# Nanobody variants against a cold-shock protein

The target is a cold-shock protein from unclassified Deltaproteobacteria.

Target sequence: MSKRVGRIRWFNAQKGYGFVLEDGQEDDIFLHYSAIQSPGYKVLEQGQRVVFWLEATDKGPVAHDVVPIEED

Starting nanobody (both chains are numbered sequentially): QVQLQESGGGLVQAGGSLRLSCAASEHLDSFSALGWFRQAPGKEREFVAAIDIDPGSTYYADSVKGRFTISRDNAKRTQYLQMSSLKPEDTAVYYCAALDYTDYGGYYDYRRYWGQGTQVTVSS

Backbone model:
Amino acid sequence: MSKRVGRIRWFNAQKGYGFVLEDGQEDDIFLHYSAIQSPGYKVLEQGQRVVFWLEATDKGPVAHDVVPIEED
Amino acid sequence: QVQLQESGGGLVQAGGSLRLSCAASEHLDSFSALGWFRQAPGKEREFVAAIDIDPGSTYYADSVKGRFTISRDNAKRTQYLQMSSLKPEDTAVYYCAALDYTDYGGYYDYRRYWGQGTQVTVSS
């Protein structure tokens, strides 16, 4: 199982949730702030590049182990 | 039980405009977010637009930026998608959506609600 790459579609820092769009995909992936694994980095901005693991759930796909990465 | 009902779809010429409506069975401020998605035949459902109820920020897919506007009218419990400069590629069934999200401090729950969809067909 390989990590996925995508960008933050949007993230509400006060409520601690948002969505990720995987590169090359059309649907969104739910993101809770507890899945962000970067030290000191719990707030993500729209468009922020991320790497993450995808979990399929009965409520839809969810992102885990979300790590912000630099633009190239 | 949350119910969402879209209306306003139809046939429109390329370059035209159309406004979709989505009436909700609950006050819109009871949701965490509102949105629109679309699905063309043979394709996966794709994100179109969202409004984050608090603070009210709006977000759009790149393919519709500058052409579509999401809005709401709390008194009517209705969200809208104003579509302008329509292209044949915008042809799809459009679904409205609403999101409930709750953080319990040590875990969270969320639920997304969907309407039944309304067809938009853009002819060249």

Every structure and binding outcome here is predicted by computation, and none is measured.

## CDR3 and the target's aromatic face

The binder is changed by p.Asp103Asn, and what follows for predicted binding is no net effect. Asp103 hydrogen-bonds to target His32, whereas the neutral amide only grazes target Lys15, His32 and Tyr33. Neither the charge nor the bond seems essential. The starting design remains the current lead.

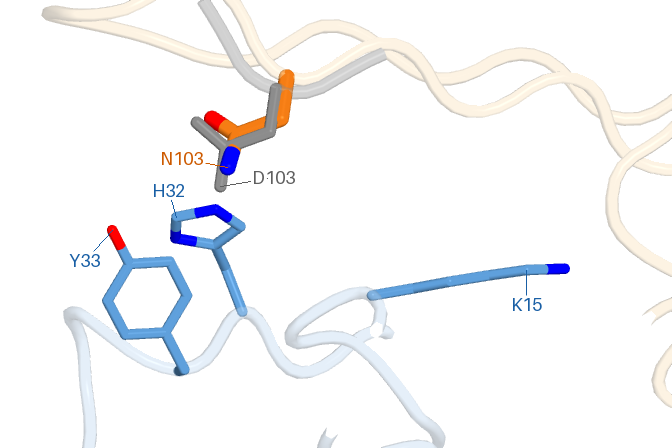
Close-up of p.Asp103Asn with target Lys15, His32 and Tyr33, showing the old side chain in gray, the new one in orange and target residues in blue. Only one of the repeated predictions is pictured each time, with dashes for its possible hydrogen bonds; the description keeps to bonds found in a majority of the models.

Under p.Asp103Leu, predicted affinity for the target goes down. Leucine cannot hydrogen-bond to target His32 through its side chain, and the variant has no reliable docked position. Since asparagine is tolerated, polarity may matter more here than that particular bond.

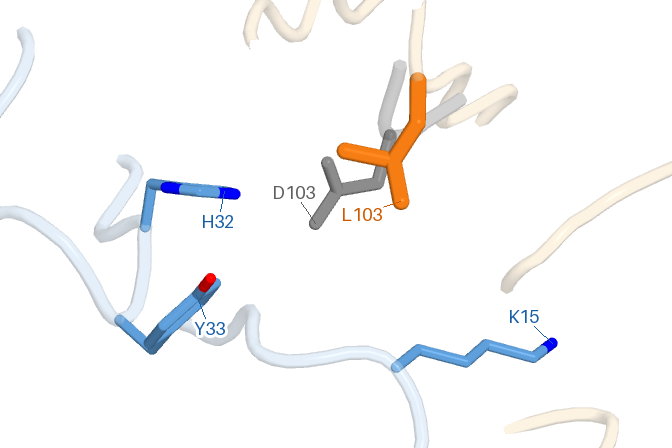
Close-up of p.Asp103Leu with target Lys15, His32 and Tyr33.

Binding is modelled for the variant with p.Tyr110Phe and p.Arg112Tyr, and the result is parity with the current lead. Phe110 keeps the tyrosine's contacts with target Phe30, Lys59 and Val62. Tyr112 still rests on target Phe19 but gives up arginine's salt bridge to target Asp28, which therefore looks dispensable. Neither mutation is kept.

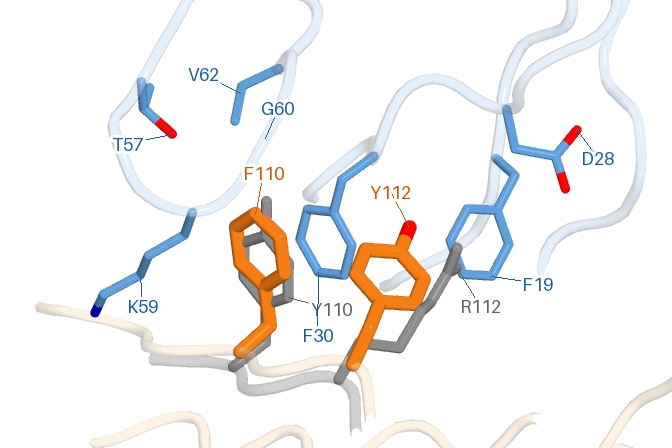
Close-up of p.Tyr110Phe and p.Arg112Tyr with target Phe19, Asp28, Phe30, Lys59 and Val62.

## CDR2 around target Trp10, and CDR3 near target His32

The binder receives p.Tyr59Glu and p.Asp103Asn, and the computed consequence is impaired binding. Tyr59 in CDR2 lies against target Trp10 and Gln46, and the variant cannot be placed with confidence. Asn103 is harmless alone, so suspicion falls on the glutamate, whose charge may sit poorly beside an indole ring.

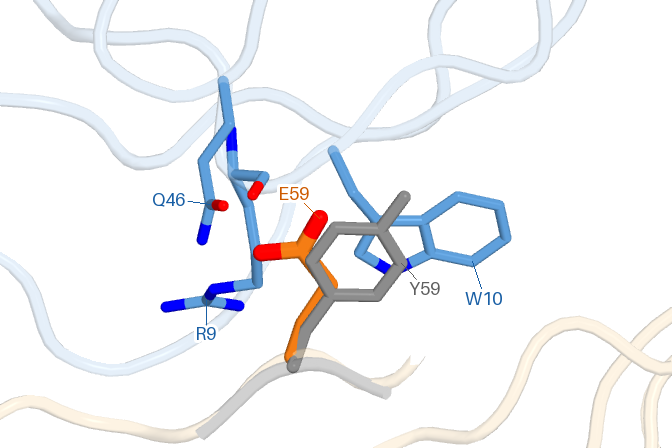
Close-up of p.Tyr59Glu, overlaid on the earlier design's pose, with target Arg9, Trp10 and Gln46.

With p.Tyr59Asn and p.Tyr108Lys, expected affinity falls sharply. The pair removes the ring beside target Trp10 and Gln46, along with the CDR3 ring that covers target Phe30 and His32. No dependable pose emerges, and this variant alone cannot apportion the loss.

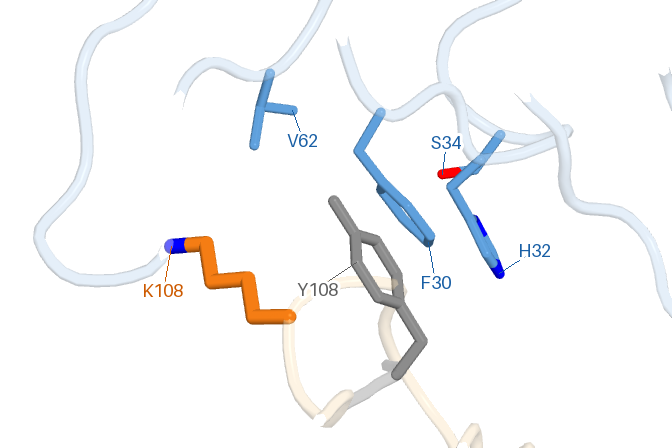
Close-up of p.Tyr108Lys, overlaid on the earlier design's pose, with target Phe30, His32, Ser34 and Val62.

For p.Tyr59Asn alone, predicted binding is level with the current lead. Asparagine stays against target Trp10 and loses the contact with target Gln46 at no evident cost. That implicates Lys108 in the preceding loss, perhaps because a flexible cation is a poor cover for target Phe30. The starting design still leads.

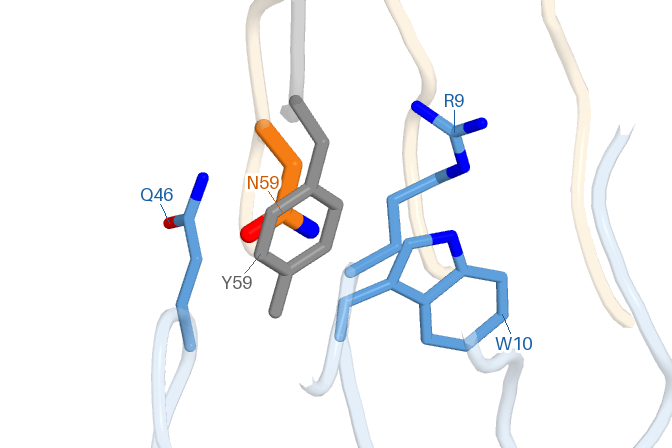
Close-up of p.Tyr59Asn with target Arg9, Trp10 and Gln46.

The binder is changed by p.Ala50Val and p.Asp52Leu, both in CDR2, and what follows is a predicted enhancement. Ala50 hardly reaches target Trp10, while valine packs against it. Leu52 keeps the aspartate's packing on target Trp10 and Asn12 but not its hydrogen bond to Asn12.

Elsewhere, binder Ala33 leaves target Trp10, binder Tyr101 loses its bond to the target Lys15 backbone, and binder Glu44 approaches the like-charged target Asp27. A more hydrophobic surround for the indole plausibly outweighs these costs, though neither mutation is tested alone. This variant becomes the current lead.

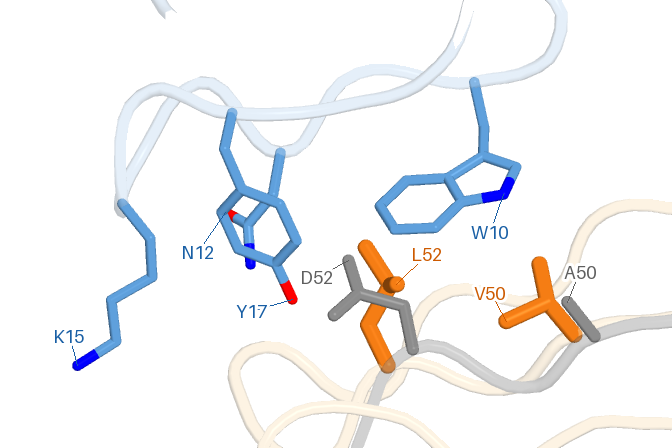
Close-up of p.Ala50Val and p.Asp52Leu with target Trp10, Asn12, Lys15 and Tyr17.

Under p.Asp103Leu, now on the new lead, computed affinity drops steeply. Asp103 only brushes target His32 and Tyr33 in this background, yet the leucine variant again lacks a credible pose. The contacts do not explain so large a loss; a polar residue may help the loop hold its shape.

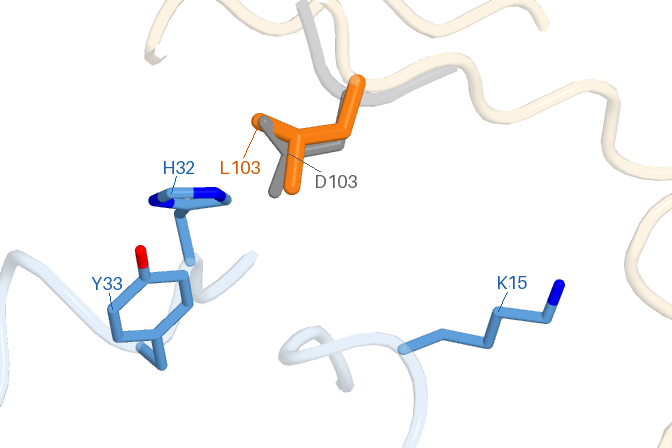
Close-up of p.Asp103Leu with target Lys15, His32 and Tyr33.

## The target's Asn12–Lys15 turn and the Phe19 patch

Binding is modelled for p.Asp54His, and the result is a loss relative to the current lead. In CDR2, Asp54 makes a backbone hydrogen bond with target Asn12 and both packs and forms a salt bridge with target Lys15. Histidine retains only a glancing contact with that lysine. New links, from binder Arg45 to target Asp27 and binder Tyr59 to target Asn12, apparently do not compensate.

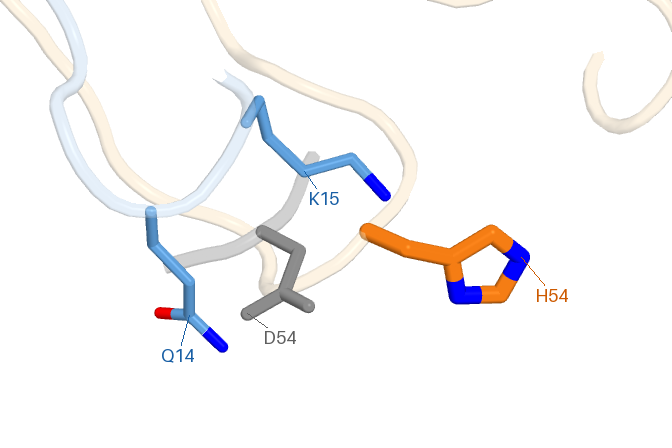
Close-up of p.Asp54His with target Gln14 and Lys15.

The binder takes on p.Asp54Glu and p.Arg112Trp, and the predicted effect is stronger binding. Glu54 preserves the aspartate's contacts, and its longer side chain also packs against and hydrogen-bonds to target Gln14. Trp112 gives up the salt bridge with target Asp28 and lays a broad ring on target Phe19.

Binder Tyr110 now reaches Phe19 as well, while packing is lost between binder Phe37 and target Asp28 and between binder Tyr101 and target His32. Either mutation could supply the gain, and both enter the current lead.

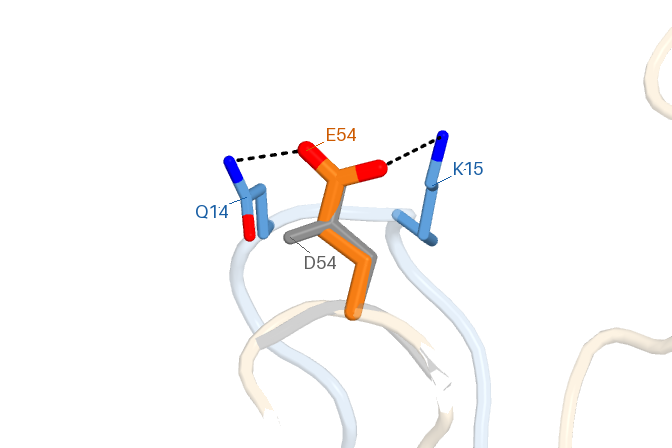
Close-up of p.Asp54Glu with target Gln14 and Lys15.

## CDR3 over target Tyr17, Phe19 and Phe30

With p.Tyr101Lys and p.Tyr110Trp, modelled affinity goes far down. In the current lead, Tyr101 packs on target Tyr17 and Phe30 and hydrogen-bonds to target His32, while Tyr110 covers target Phe19 and Phe30. The variant has no trustworthy pose, so its contacts cannot show which replacement is responsible.

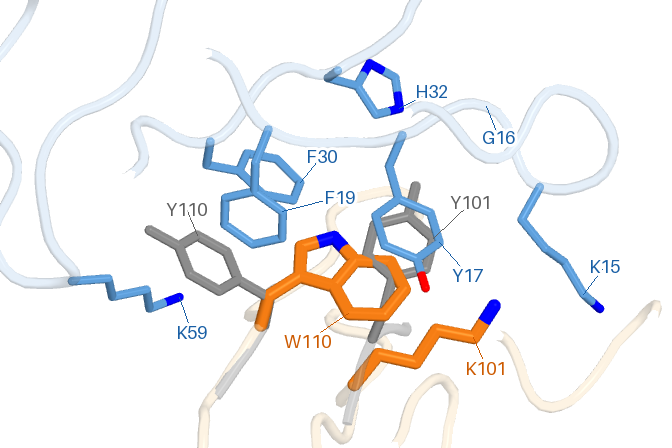
Close-up of p.Tyr101Lys and p.Tyr110Trp, overlaid on the earlier design's pose, with target Tyr17, Phe19, Phe30 and His32.

For p.Tyr110Trp alone, the prediction is a gain over the current lead. The larger ring keeps target Phe19 and Phe30 and extends to target Lys59 and Val62, probably burying more nonpolar surface. Binder Trp112 also meets target Trp10, although binder Tyr101 loses its bond to target His32. The mutation is carried forward, and its success points to Lys101 as the source of the preceding loss.

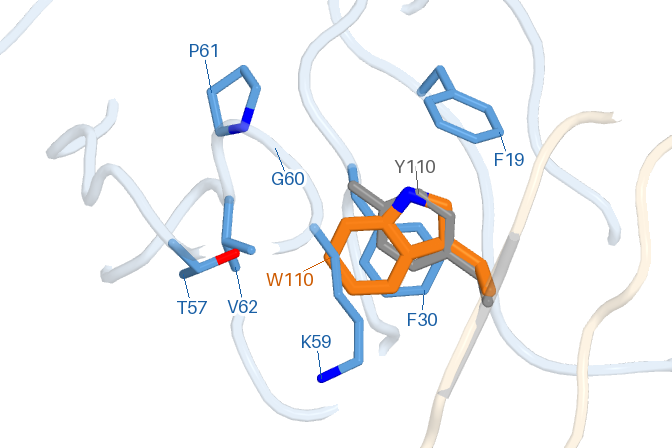
Close-up of p.Tyr110Trp with target Phe19, Phe30, Lys59 and Val62.

The binder is changed by p.Leu52Asp and p.Trp110Phe, and what follows is a large predicted impairment. Asp52 still touches target Trp10 and Asn12, but without the hydrogen bond it has in the starting design. Phe110 holds target Phe30, Lys59 and Val62 and lets go of Phe19.

Binder Glu54 also loses target Lys15, and binder Leu99 loses target Trp10. Restored hydrogen bonds from binder Tyr101 and Asp103 to target His32 do not rescue the variant. Reduced hydrophobic cover is a likely cause, though the two mutations cannot be separated.

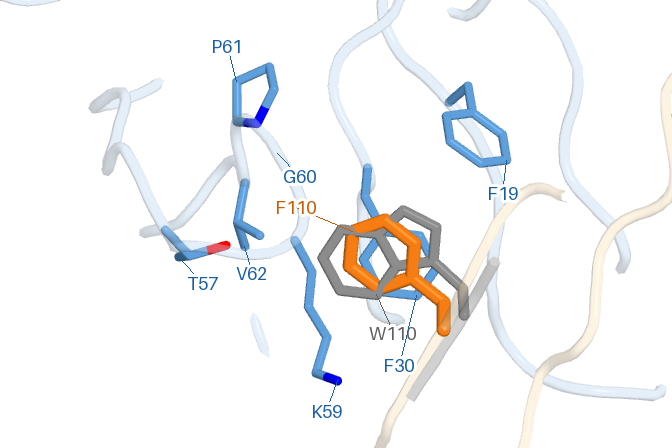
Close-up of p.Trp110Phe with target Phe19, Phe30, Lys59 and Val62.

Under p.Ser32Leu and p.Tyr101Trp, expected affinity declines sharply. Ser32 in CDR1 just skims target Tyr17, and Tyr101 sits against target Tyr17 and Phe30. No convincing complex forms in the model. Both replacements add bulk near the same target ring, so crowding is possible.

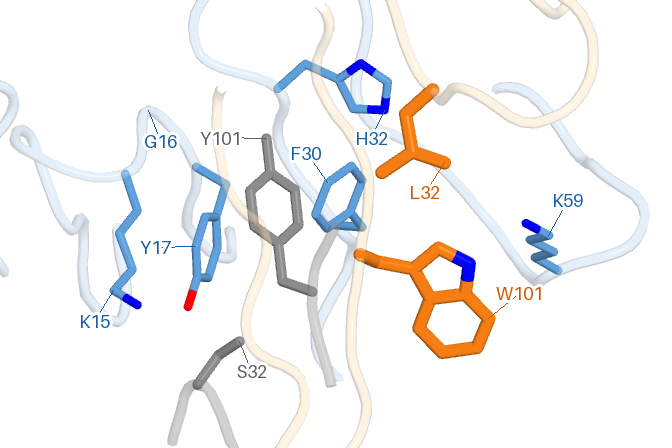
Close-up of p.Ser32Leu and p.Tyr101Trp with target Lys15, Tyr17, Phe30 and His32.

Binding is computed for p.Tyr101Val with p.Asp109Glu, and the result is a heavy loss relative to the current lead. Val101 still contacts target Tyr17 and Phe30, and Glu109 keeps the packing and salt bridge with target Lys59.

The differences lie nearby. Binder Leu99 leaves target Tyr17, and binder Trp112 leaves target Trp10 and Phe19, while binder Tyr108 gains a bond to target His32 and binder Trp110 touches target Gly60. One or both mutations may shift how the loop sits on the aromatic face.

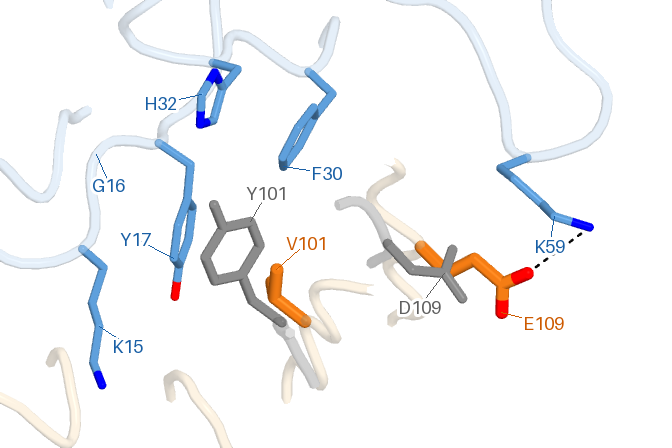
Close-up of p.Tyr101Val and p.Asp109Glu with target Tyr17, Phe30, His32 and Lys59.

## Contacts shared between CDR2 and CDR3

The binder carries p.Tyr59Phe and p.Tyr101Pro, and predicted binding is severely weakened. The variant has no well-defined pose. Phe59 merely removes a hydroxyl from the ring beside target Trp10 and Gln46. Pro101 removes the ring from target Tyr17 and Phe30 and constrains the backbone, making it the likelier, though unproven, cause.

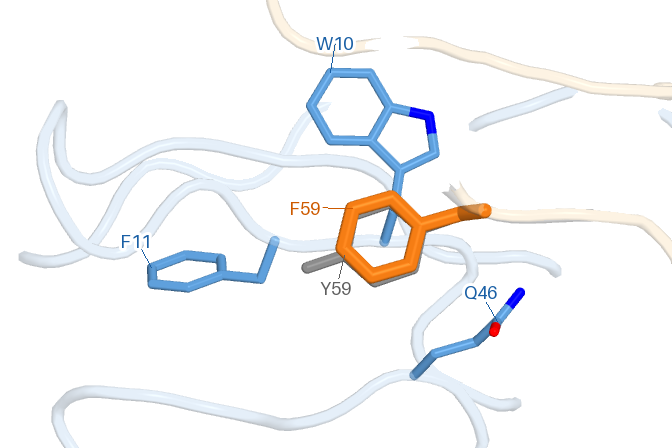
Close-up of p.Tyr59Phe, overlaid on the earlier design's pose, with target Trp10, Phe11 and Gln46.

With p.Pro55Ile and p.Tyr108Val, modelled affinity goes down. Ile55 adds target Asn12 to proline's contact with target Gln14, and Val108 still touches target Phe30 and His32. Binder Glu54, however, loses its backbone bond to target Asn12 and its salt bridge to target Lys15.

Binder Tyr101 gains contact with target Lys15, and binder Asp103 bonds to target His32, but the balance is unfavorable. Proline may hold its acidic neighbor in place, or valine may cover too little.

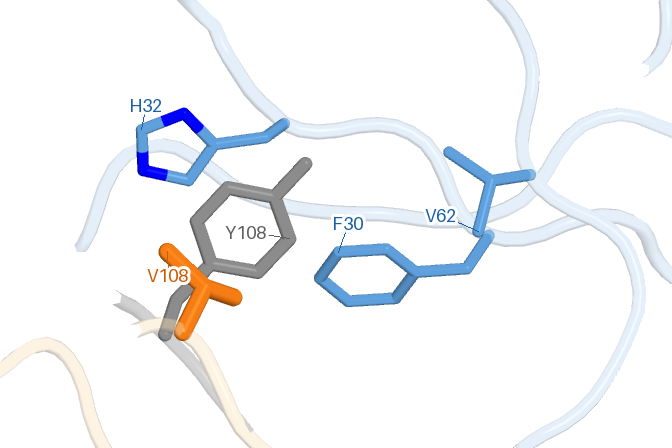
Close-up of p.Tyr108Val with target Phe30, His32 and Val62.

For p.Tyr59Ala with p.Leu99Arg, the computed result is far below the current lead, and the pose is uncertain. Alanine removes the ring from target Trp10 and Gln46. Leu99 nestles among target Trp10, Tyr17 and Phe19, where burying a long, charged arginine is probably costly. Position 59 tolerates asparagine in the starting design, which makes Arg99 the stronger suspect.

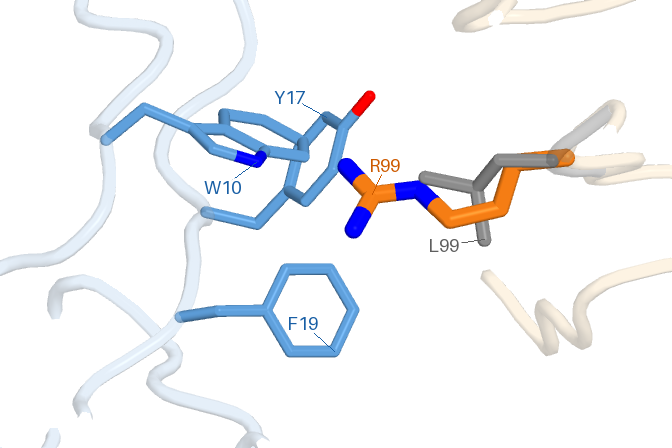
Close-up of p.Leu99Arg, overlaid on the earlier design's pose, with target Trp10, Tyr17 and Phe19.

## The assembled interface

The best design carries p.Ala50Val, p.Asp52Leu, p.Asp54Glu, p.Tyr110Trp and p.Arg112Trp. It is predicted to bind far better than the starting nanobody, with moderate confidence in the modelled interface.

Final sequence: QVQLQESGGGLVQAGGSLRLSCAASEHLDSFSALGWFRQAPGKEREFVAVILIEPGSTYYADSVKGRFTISRDNAKRTQYLQMSSLKPEDTAVYYCAALDYTDYGGYYDWRWYWGQGTQVTVSS

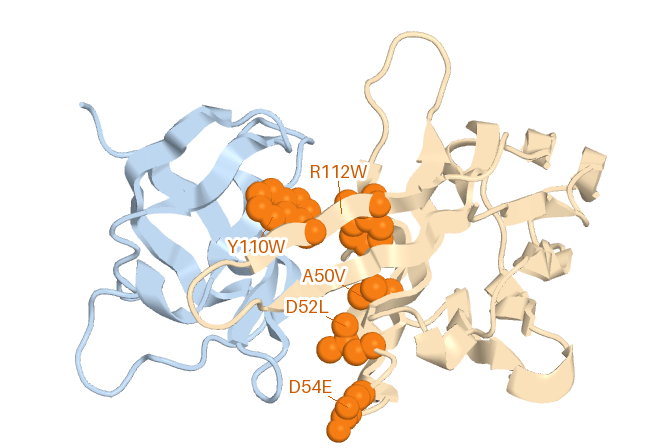
The whole final complex, with the target in pale blue, the binder in pale orange and side chains that differ from the start as orange spheres.

## What the target wants from a binder

The predictions favor broad hydrophobic cover of target Trp10, Tyr17, Phe19 and Phe30. Binder Val50 and Leu52 supply aliphatic packing on Trp10, and binder Leu99 fits between Trp10, Tyr17 and Phe19. Tryptophan suits binder positions 110 and 112, with the clearest evidence at 110. Tyrosine is the safest choice at binder positions 101 and 108, since every variant replacing either scores lower, although each also carries another mutation.

At the rim, the models favor an acid at binder position 54 facing target Lys15, and a small polar residue at 103. Binder Asp109 pairs with target Lys59, and binder Pro55 is best left alone. The salt bridge to target Asp28 and the hydrogen bonds to target His32 appear expendable.

The predictions argue against leucine at binder position 103 and histidine at 54. Less directly, they discourage glutamate at 59 and basic side chains at 99, 101 or 108, where the binder meets the target's aromatic rings.